An antibody against a loop-rich site on a fibronectin type-III domain

A surface made mostly of loops offers exposed backbone and polar side chains, and a binder must replace the water around them with partners of its own. This site, on a fibronectin type-III domain-containing protein from Hypocreales, also mixes acidic and basic groups with small nonpolar patches. The binder is an antibody Fv.

Target sequence: MADVPSETSTASLRPEPIVEEEEVSVTNGTVAIRWDVKGGKDRPHKAYMNTNYRLEGSPNIQGITISSSIPVKVLCYGGNPDDSPDLVLDGPTDGKNTFTPIRLASYRVEAR

Starting design: VH: EVQLVESGGGLVQPGGSLRLSCAASGFDLEDVKMSWVRQAPGKGLEWVSLIDYGGKTYYADSVKGRFIISRDNSKNTLYLQMNSLRAEDTAVYYCARLLQTSQMDVWGQGTTVTVSS VL: DIQLTQSPSFLSASVGDRVTITCRASQGSGYGLAWYQQKPGKAPKLLIYGADNLHSGVPSRFSGSGSGTEFKLTISSLQPEDFATYYCQQRYDGGIRTFGQGTRLEIK

Predicted starting complex, target first:
């Protein structure tokens, strides 16, 4: 079997776009995301569209809040974004959307 | 009710070909990833192949170049075309659904392939 | 190259026992590991996904733990219906899935 990396890594994968507080203003191709981590603190992000971001430590995600000025989809991956998404989440959301926990390692946001 | 039903297994000579089918009901194949997994008599599970919702395909080294996974979304049916069959391909073949959790949460009951002269 | 090795391969135990099965991966993957149960003549059933999430309908006596290269499946109080073969399964980049060799759990 070919040697497969044990962790997500790619030249196009940006670090988590962590913010101190969830931004209410979403402009110029950005989206505010709050990840609900099972067994951990929520992770607030401010993400650019069409940009791949890491979810450090492959957290067990059980919910999301998406604040966007246009319809978007969040493409979520259990590892390297080269695979097809493991979860697709539509935004904006009406409050927090919850779902069965899934380990996710990366994501990107696209217009829908 | 979510269900997967395999068919098309049988007895075939080495070097022969066989096409397996997996009929899905209760969900649309185009919305999920699908996989074939096999189990030789008295042996463990062996992953064979996977197709994702974008149609990208993946194969175990042991079957690469001989097996072709495909699907027909209009018939909601997954296929495994098996060519250049060998005795070591003898197994029960399962199809399985991979939902958003990326794990095989629904399995068919299997179809038996015997490769023997 | 990529291998999942389960320990033990065979286990004899009594109803009521606490049982632990270990899965060791030759490489970590970053994805969560899954555990499946298979009874003779039947298709496997998913028990645990994401290393530690219980699949819907699976009894709470089953639990999973671990990360990186070492994972465990625990049955806290063995029941008669738990005698089966158990498989771990790991996902790797490039669409690859690998199963452990299995652990057969039988009545002592």
């Amino acid at each position: 079997m070919a040697d497969v990396p044990s962790e997500t890594s790619t030249a196009s994968l940006r670090p988590e776009p962590i913010v101190e507080e969830e931004e209410v203003s979403v402009t110029n191709g950005t989206v505010a995301i709050r990840w609900d981590v099972k067994g951990g603190k929520d992770r607030p992000h401010k993400a650019y569209m069409n940009t791949n971001y890491r979810l450090e430590g492959s957290p067990n995600i059980q919910g999301i809040t998406i604040s966007s000025s246009i319809p978007v989809k969040v493409l979520c991956y259990g590892g390297n974004p080269d695979d097809s998404p493991d979860l697709v989440l539509d935004g904006p959301t009406d409050g927090k959307n919850t779902f069965t926990p899934i380990r996710l390692a990366s994501y990107r946001v696209e217009a829908r | 009710e979510v269900q997967l039903v395999e068919s098309g297994g049988g007895l075939v000579q080495p070097g022969g070909s066989l096409r397996l089918s997996c009929a899905a009901s209760g969900f649309d194949l185009e919305d999920v990833k699908m996989s074939w997994v096999r189990q030789a008599p008295g042996k463990g599970l062996e992953w064979v192949s996977l197709i994702d919702y974008g149609g990208k395909t993946y194969y175990a080294d042991s079957v690469k170049g001989r097996f072709i996974i495909s699907r027909d979304n209009s018939k909601n049916t997954l296929y495994l075309q098996m060519n250049s069959l060998r005795a070591e391909d003898t197994a029960v073949y399962y199809c399985a659904r991979l939902l958003q959790t990326s794990q095989m949460d629904v399995w068919g009951q299997g179809t038996t392939v015997t490769v023997s002269s | 190259d990529i291998q999942l090795t389960q320990s033990p391969s065979f286990l004899s135990a009594s109803v009521g026992d606490r049982v632990t099965i270990t899965c060791r991966a030759s490489q970590g993957s970053g994805y969560g590991l899954a555990w499946y149960q298979q009874k003779p003549g039947k298709a496997p059933k998913l028990l645990i996904y994401g290393a530690d999430n219980l699949h819907s309908g699976v009894p709470s006596r089953f639990s999973g733990s671990g990360s990186g290269t070492e994972f465990k499946l625990t049955i806290s109080s063995l029941q008669p219906e738990d005698f089966a073969t158990y498989y771990c399964q790991q996902r790797y980049d490039g669409g690859i899935r690998t199963f452990g060799q299995g652990t057969r759990l039988e009545i002592k």

All structures and changes in binding are computed, and none has been checked by measurement. Binder residues carry HC (heavy chain) or LC (light chain), numbered sequentially along each chain; unprefixed residues belong to the target. Each design is compared with the reference, the best design so far.

There is reason to expect that HC G54F with HC Y58W weakens binding. Neither original CDR-H2 residue holds a steady contact, and the variant cannot be placed reliably on the target. Two larger rings may crowd the loop, but their effects cannot be separated.

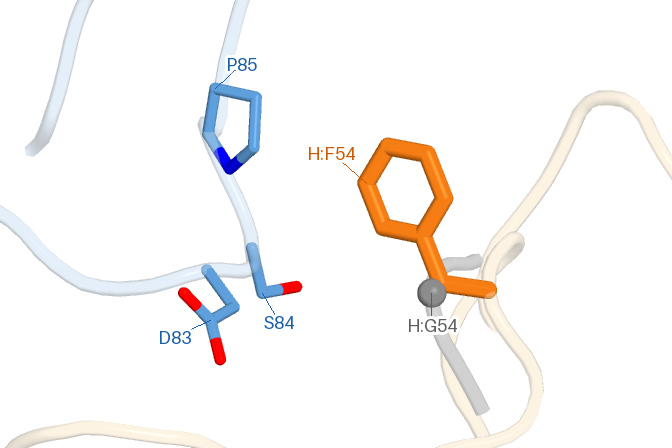
HC G54F beside target D83, S84 and P85, with the old side chain gray, the new one orange and target residues blue. Here and below, any dashes link polar atoms that lie close in one sampled model; only those that persist from model to model count as bonds in the text.

In the variant with HC T101F, LC N53L and LC R91N, the predicted interaction is much weaker. In the reference, HC T101 grazes T100, P101 and I102, LC N53 hydrogen-bonds to K38 and N60, and LC R91 forms a salt bridge with D86. No dependable binding geometry remains, plausibly because leucine cannot make those hydrogen bonds and asparagine lacks arginine's charge and reach.

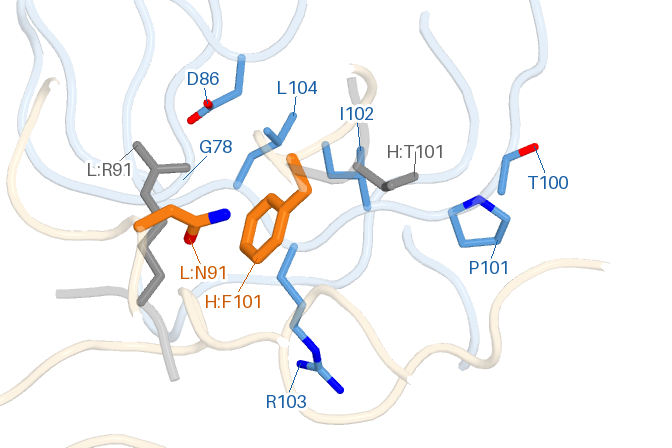
HC T101F and LC R91N with target D86, T100, P101, I102 and R103.

When LC R91L and LC G94S are applied, predicted binding weakens greatly. LC G94 has no lasting contact, while leucine removes the charge that pairs with D86. The variant's placement is uncertain, but two losses involving LC R91 suggest that this salt bridge matters.

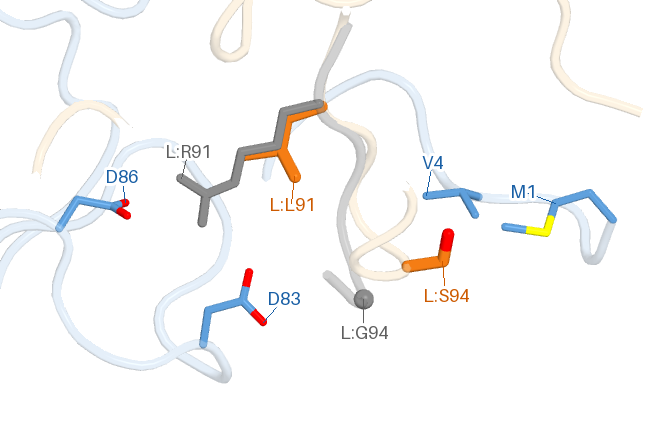
LC R91L and LC G94S, overlaid on the reference pose, with target D83 and D86.

The binder with LC Y31D and LC N53Q is predicted to fall far below the reference. The LC Y31 ring lies against G78 and G79, whose lack of side chains suits a flat partner. Aspartate gives up that surface, and glutamine lengthens the link to K38 and N60. Either could explain why no clear complex emerges.

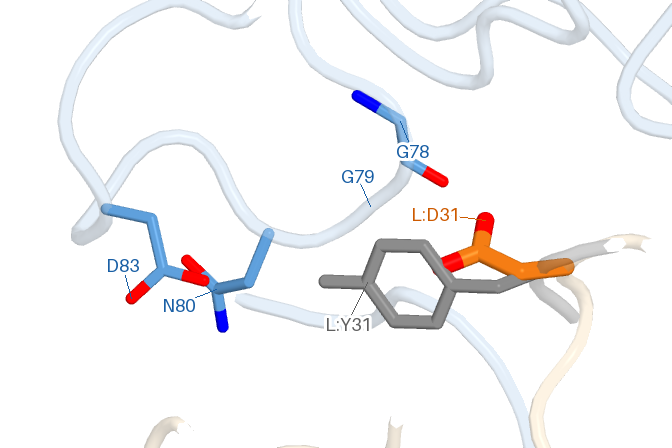
LC Y31D, overlaid on the reference pose, with target G78, G79, N80 and D83.

There is reason to expect that HC G54R, LC G28L and LC N53K together make binding much weaker. Neither glycine has a stable contact, and the variant's position is unresolved. Lysine in place of LC N53 would set a positive charge near K38, though the other edits may contribute.

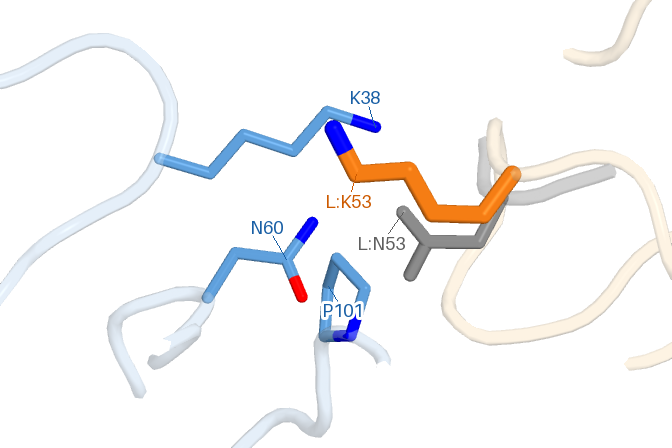
LC N53K, overlaid on the reference pose, with target K38, N60 and P101.

In the variant with LC G30T and LC D93S, the predicted interaction is stronger. LC G30 bonds to S58 through its backbone; threonine hydrogen-bonds to the G78 backbone and packs against A105, suiting its mix of hydroxyl and methyl. LC S93 gives up the aspartate's faint contact with G79 and N80. The binder shifts, and LC Y49 loses its bond to the P101 backbone. Threonine is the likelier contributor, and both edits enter the reference.

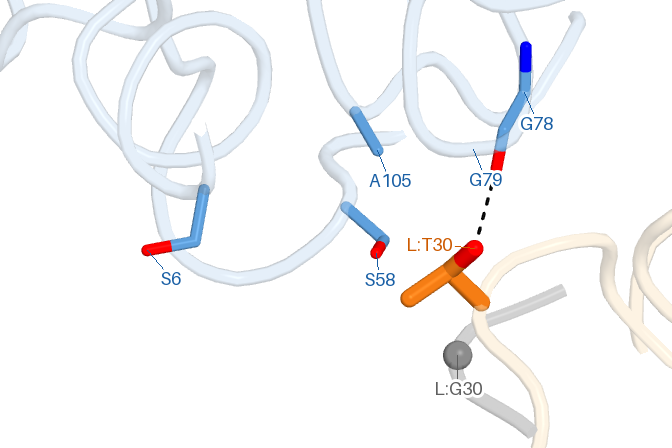
LC G30T with target S58, G78, G79 and A105.

When LC T30I and LC Y49D are applied, binding should weaken sharply. Isoleucine keeps threonine's branching but lacks a hydroxyl to offer G78, and aspartate removes the framework ring that rests on T100. The modelled complex becomes unreliable, perhaps for both reasons.

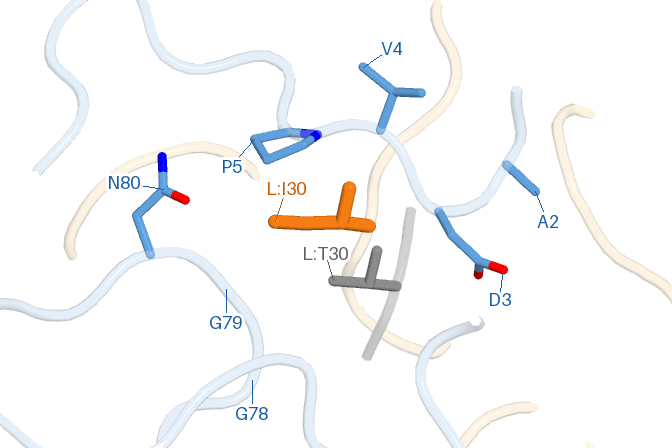
LC T30I with target G78, G79 and N80.

The binder with HC G54W, HC T101G and LC H55Q is predicted to outbind the reference. Where glycine had no steady partner, HC W54 packs against S84 and P85, and proline is a good match for an aromatic face. HC T101 brushed P101 and I102, whereas glycine brushes only I102; LC 55 stays uninvolved. The binder shifts again, and all three edits are kept. Since phenylalanine at HC 54 was part of a losing design, aromatic character alone does not ensure a gain.

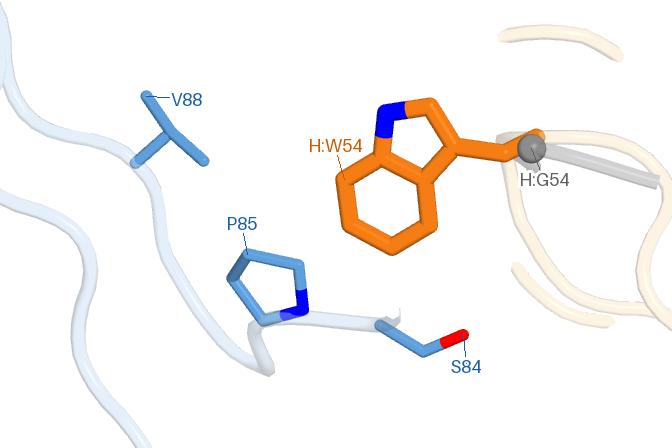
HC G54W with target S84, P85 and V88.

There is reason to expect that HC Q100D with LC G32E greatly weakens binding. HC Q100 packs against L87, and LC G32 lightly touches R103. The variant has no trustworthy placement. A shorter, charged side chain probably suits leucine poorly and may be repelled by D86, and any attraction between glutamate and R103 does not rescue the pair.

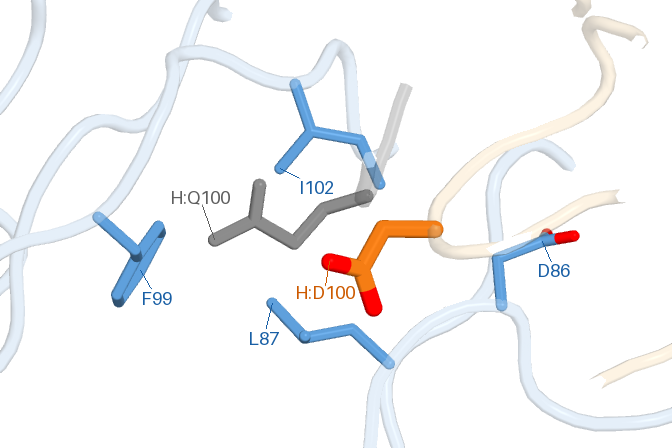
HC Q100D with target D86, L87, F99 and I102.

In the variant with HC W54E and LC T30G, the predicted interaction is far weaker. Glutamate replaces the ring against S84 and P85 with a charge near an acidic loop. Glycine removes the threonine side chain, which in this reference meets G78 and A105. The binding geometry becomes uncertain, consistent with both larger residues being useful.

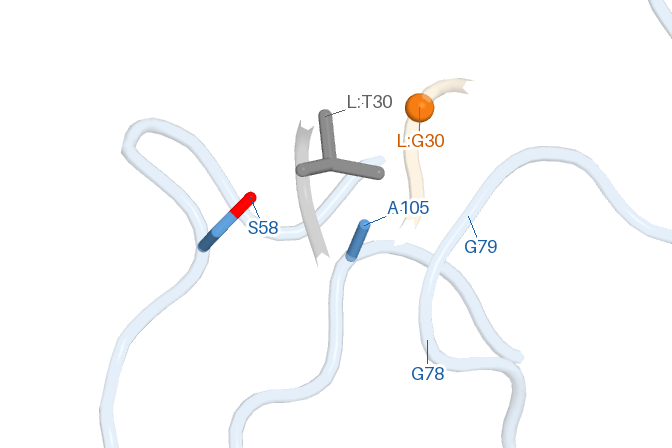
LC T30G with target S58, G78, G79 and A105.

When HC G101L and LC T30P are applied, binding should drop steeply. Leucine adds bulk where HC G101 just reaches I102. LC T30 currently bonds to both S58 and G78, and proline has neither a hydroxyl nor a backbone NH to donate. Crowding or lost bonds could explain the lack of a settled complex.

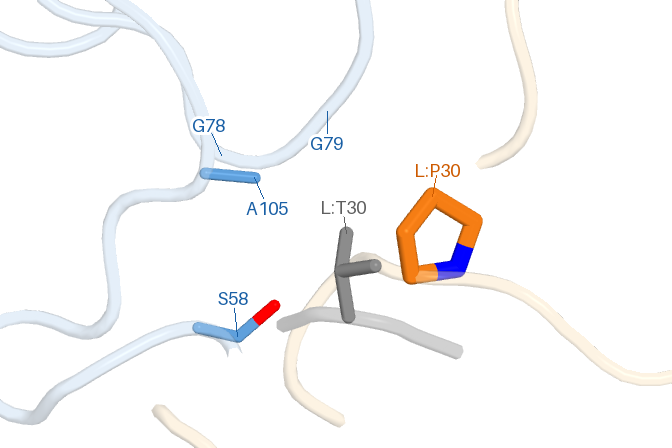
LC T30P with target S58, G78, G79 and A105.

The binder with LC Y49W and LC G50D is predicted to trail the reference badly. LC Y49 packs on T100, and the LC G50 backbone hydrogen-bonds to R103. Aspartate might seem a natural partner for arginine, yet the variant cannot be positioned with confidence. This close approach may leave no room for larger side chains.

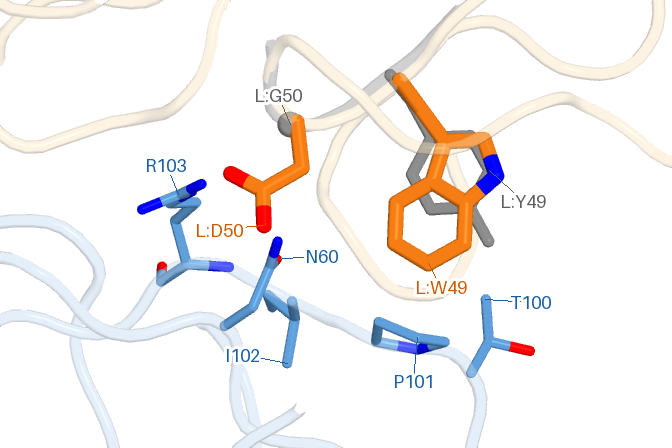
LC Y49W and LC G50D, overlaid on the reference pose, with target N60, T100, P101, I102 and R103.

There is reason to expect that LC L33A with LC G95Y makes binding stronger. Neither original residue has a steady contact, nor does the alanine, and the tyrosine only skims D82 and S84. As the binder shifts, HC K33 trades its salt bridge with D86 for hydrogen bonds to S84 and the backbone of S84 and P85. HC W54 stops packing on S84, and LC T30 on A105. The benefit may therefore be indirect, through a reseated interface. Both edits are carried forward.

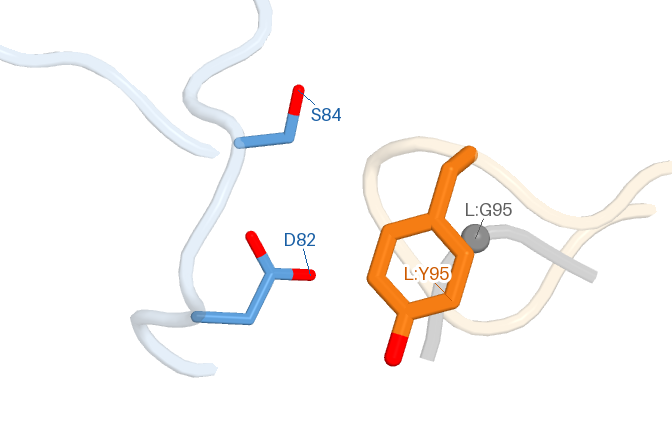
LC G95Y with target D82 and S84, the old binder overlaid on the new pose.

In the variant with HC G101S, LC Y31K and LC G94N, the predicted interaction is greatly weakened. In the reference, HC G101 grazes D86, LC Y31 covers G78 and G79 and bonds to the G79 backbone, and the LC G94 backbone bonds to D82. No credible arrangement survives. Lysine cannot supply a flat face, and replacing the glycines may strain their loops.

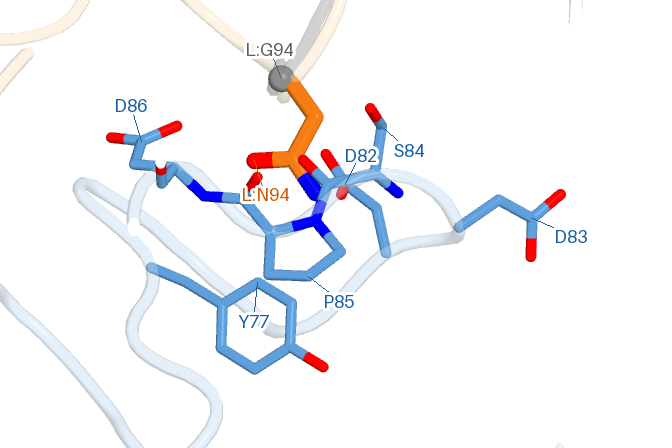
LC G94N, overlaid on the reference pose, with target D82, D83, S84, P85 and D86.

When HC D52E and HC S102A are applied, binding should weaken markedly. Glutamate retains the hydrogen bond to S84, and alanine touches I102 as lightly as serine did. The losses lie nearby: HC K33 releases the S84 backbone, and HC Y53 loses its hydrogen bond and packing with D86. The longer acid may displace its neighbours, although it is not tested alone.

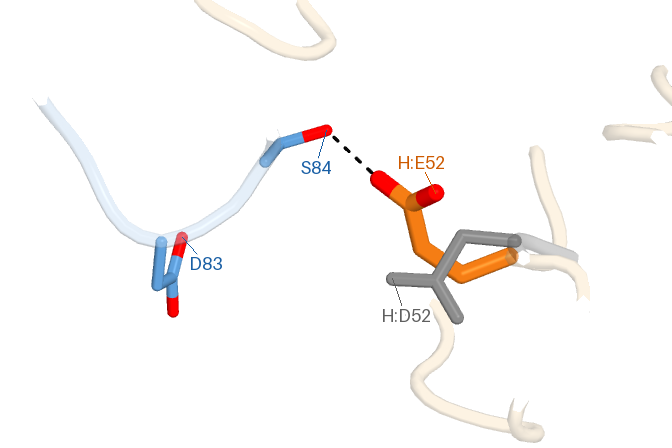
HC D52E with target D83 and S84.

The best design is the one that introduced LC L33A and LC G95Y. It also carries HC G54W, HC T101G, LC G30T, LC H55Q and LC D93S. It is predicted to bind far better than the start, with a confidently modelled interface.

Final design: VH: EVQLVESGGGLVQPGGSLRLSCAASGFDLEDVKMSWVRQAPGKGLEWVSLIDYWGKTYYADSVKGRFIISRDNSKNTLYLQMNSLRAEDTAVYYCARLLQGSQMDVWGQGTTVTVSS VL: DIQLTQSPSFLSASVGDRVTITCRASQGSTYGAAWYQQKPGKAPKLLIYGADNLQSGVPSRFSGSGSGTEFKLTISSLQPEDFATYYCQQRYSGYIRTFGQGTRLEIK

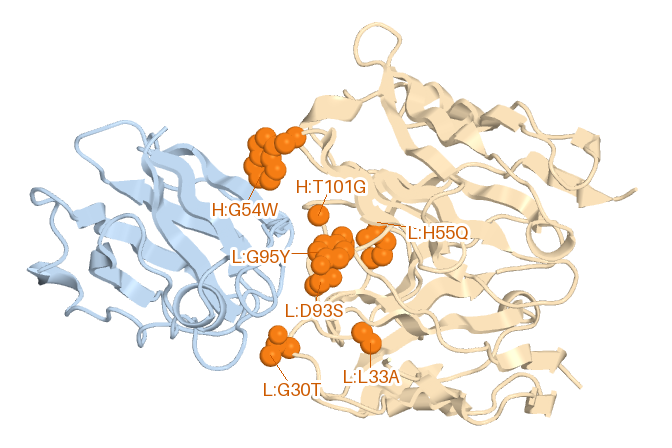
The final complex, with the target pale blue, the binder pale orange and side chains that differ from the start as orange spheres.

The predictions favor a closely fitted polar network around target D82 to D86. HC K33 and the short acid HC D52 hydrogen-bond to S84, HC Y53 and the LC G94 backbone meet D86 and D82, and cations at HC K56 and LC R91 pair with D83 and D86. Across the site, LC D52 pairs with R103, the LC G50 backbone bonds to the same residue, and the short amide LC N53 serves K38 and N60.

Around these bonds, the favored packing puts HC W54 on P85 and V88, HC Y58 on S84, LC Y31 on G78 and G79, LC Y49 and HC L99 on T100, and neutral HC Q100 on L87 and T100. LC 30 appears to suit a small hydroxyl-bearing side chain. Because every edit is tested in company, the cautions are inferences: avoid replacing these rings with charges, removing LC R91, lengthening HC D52 or LC N53, or adding bulk at HC 101, LC 50 and LC 94.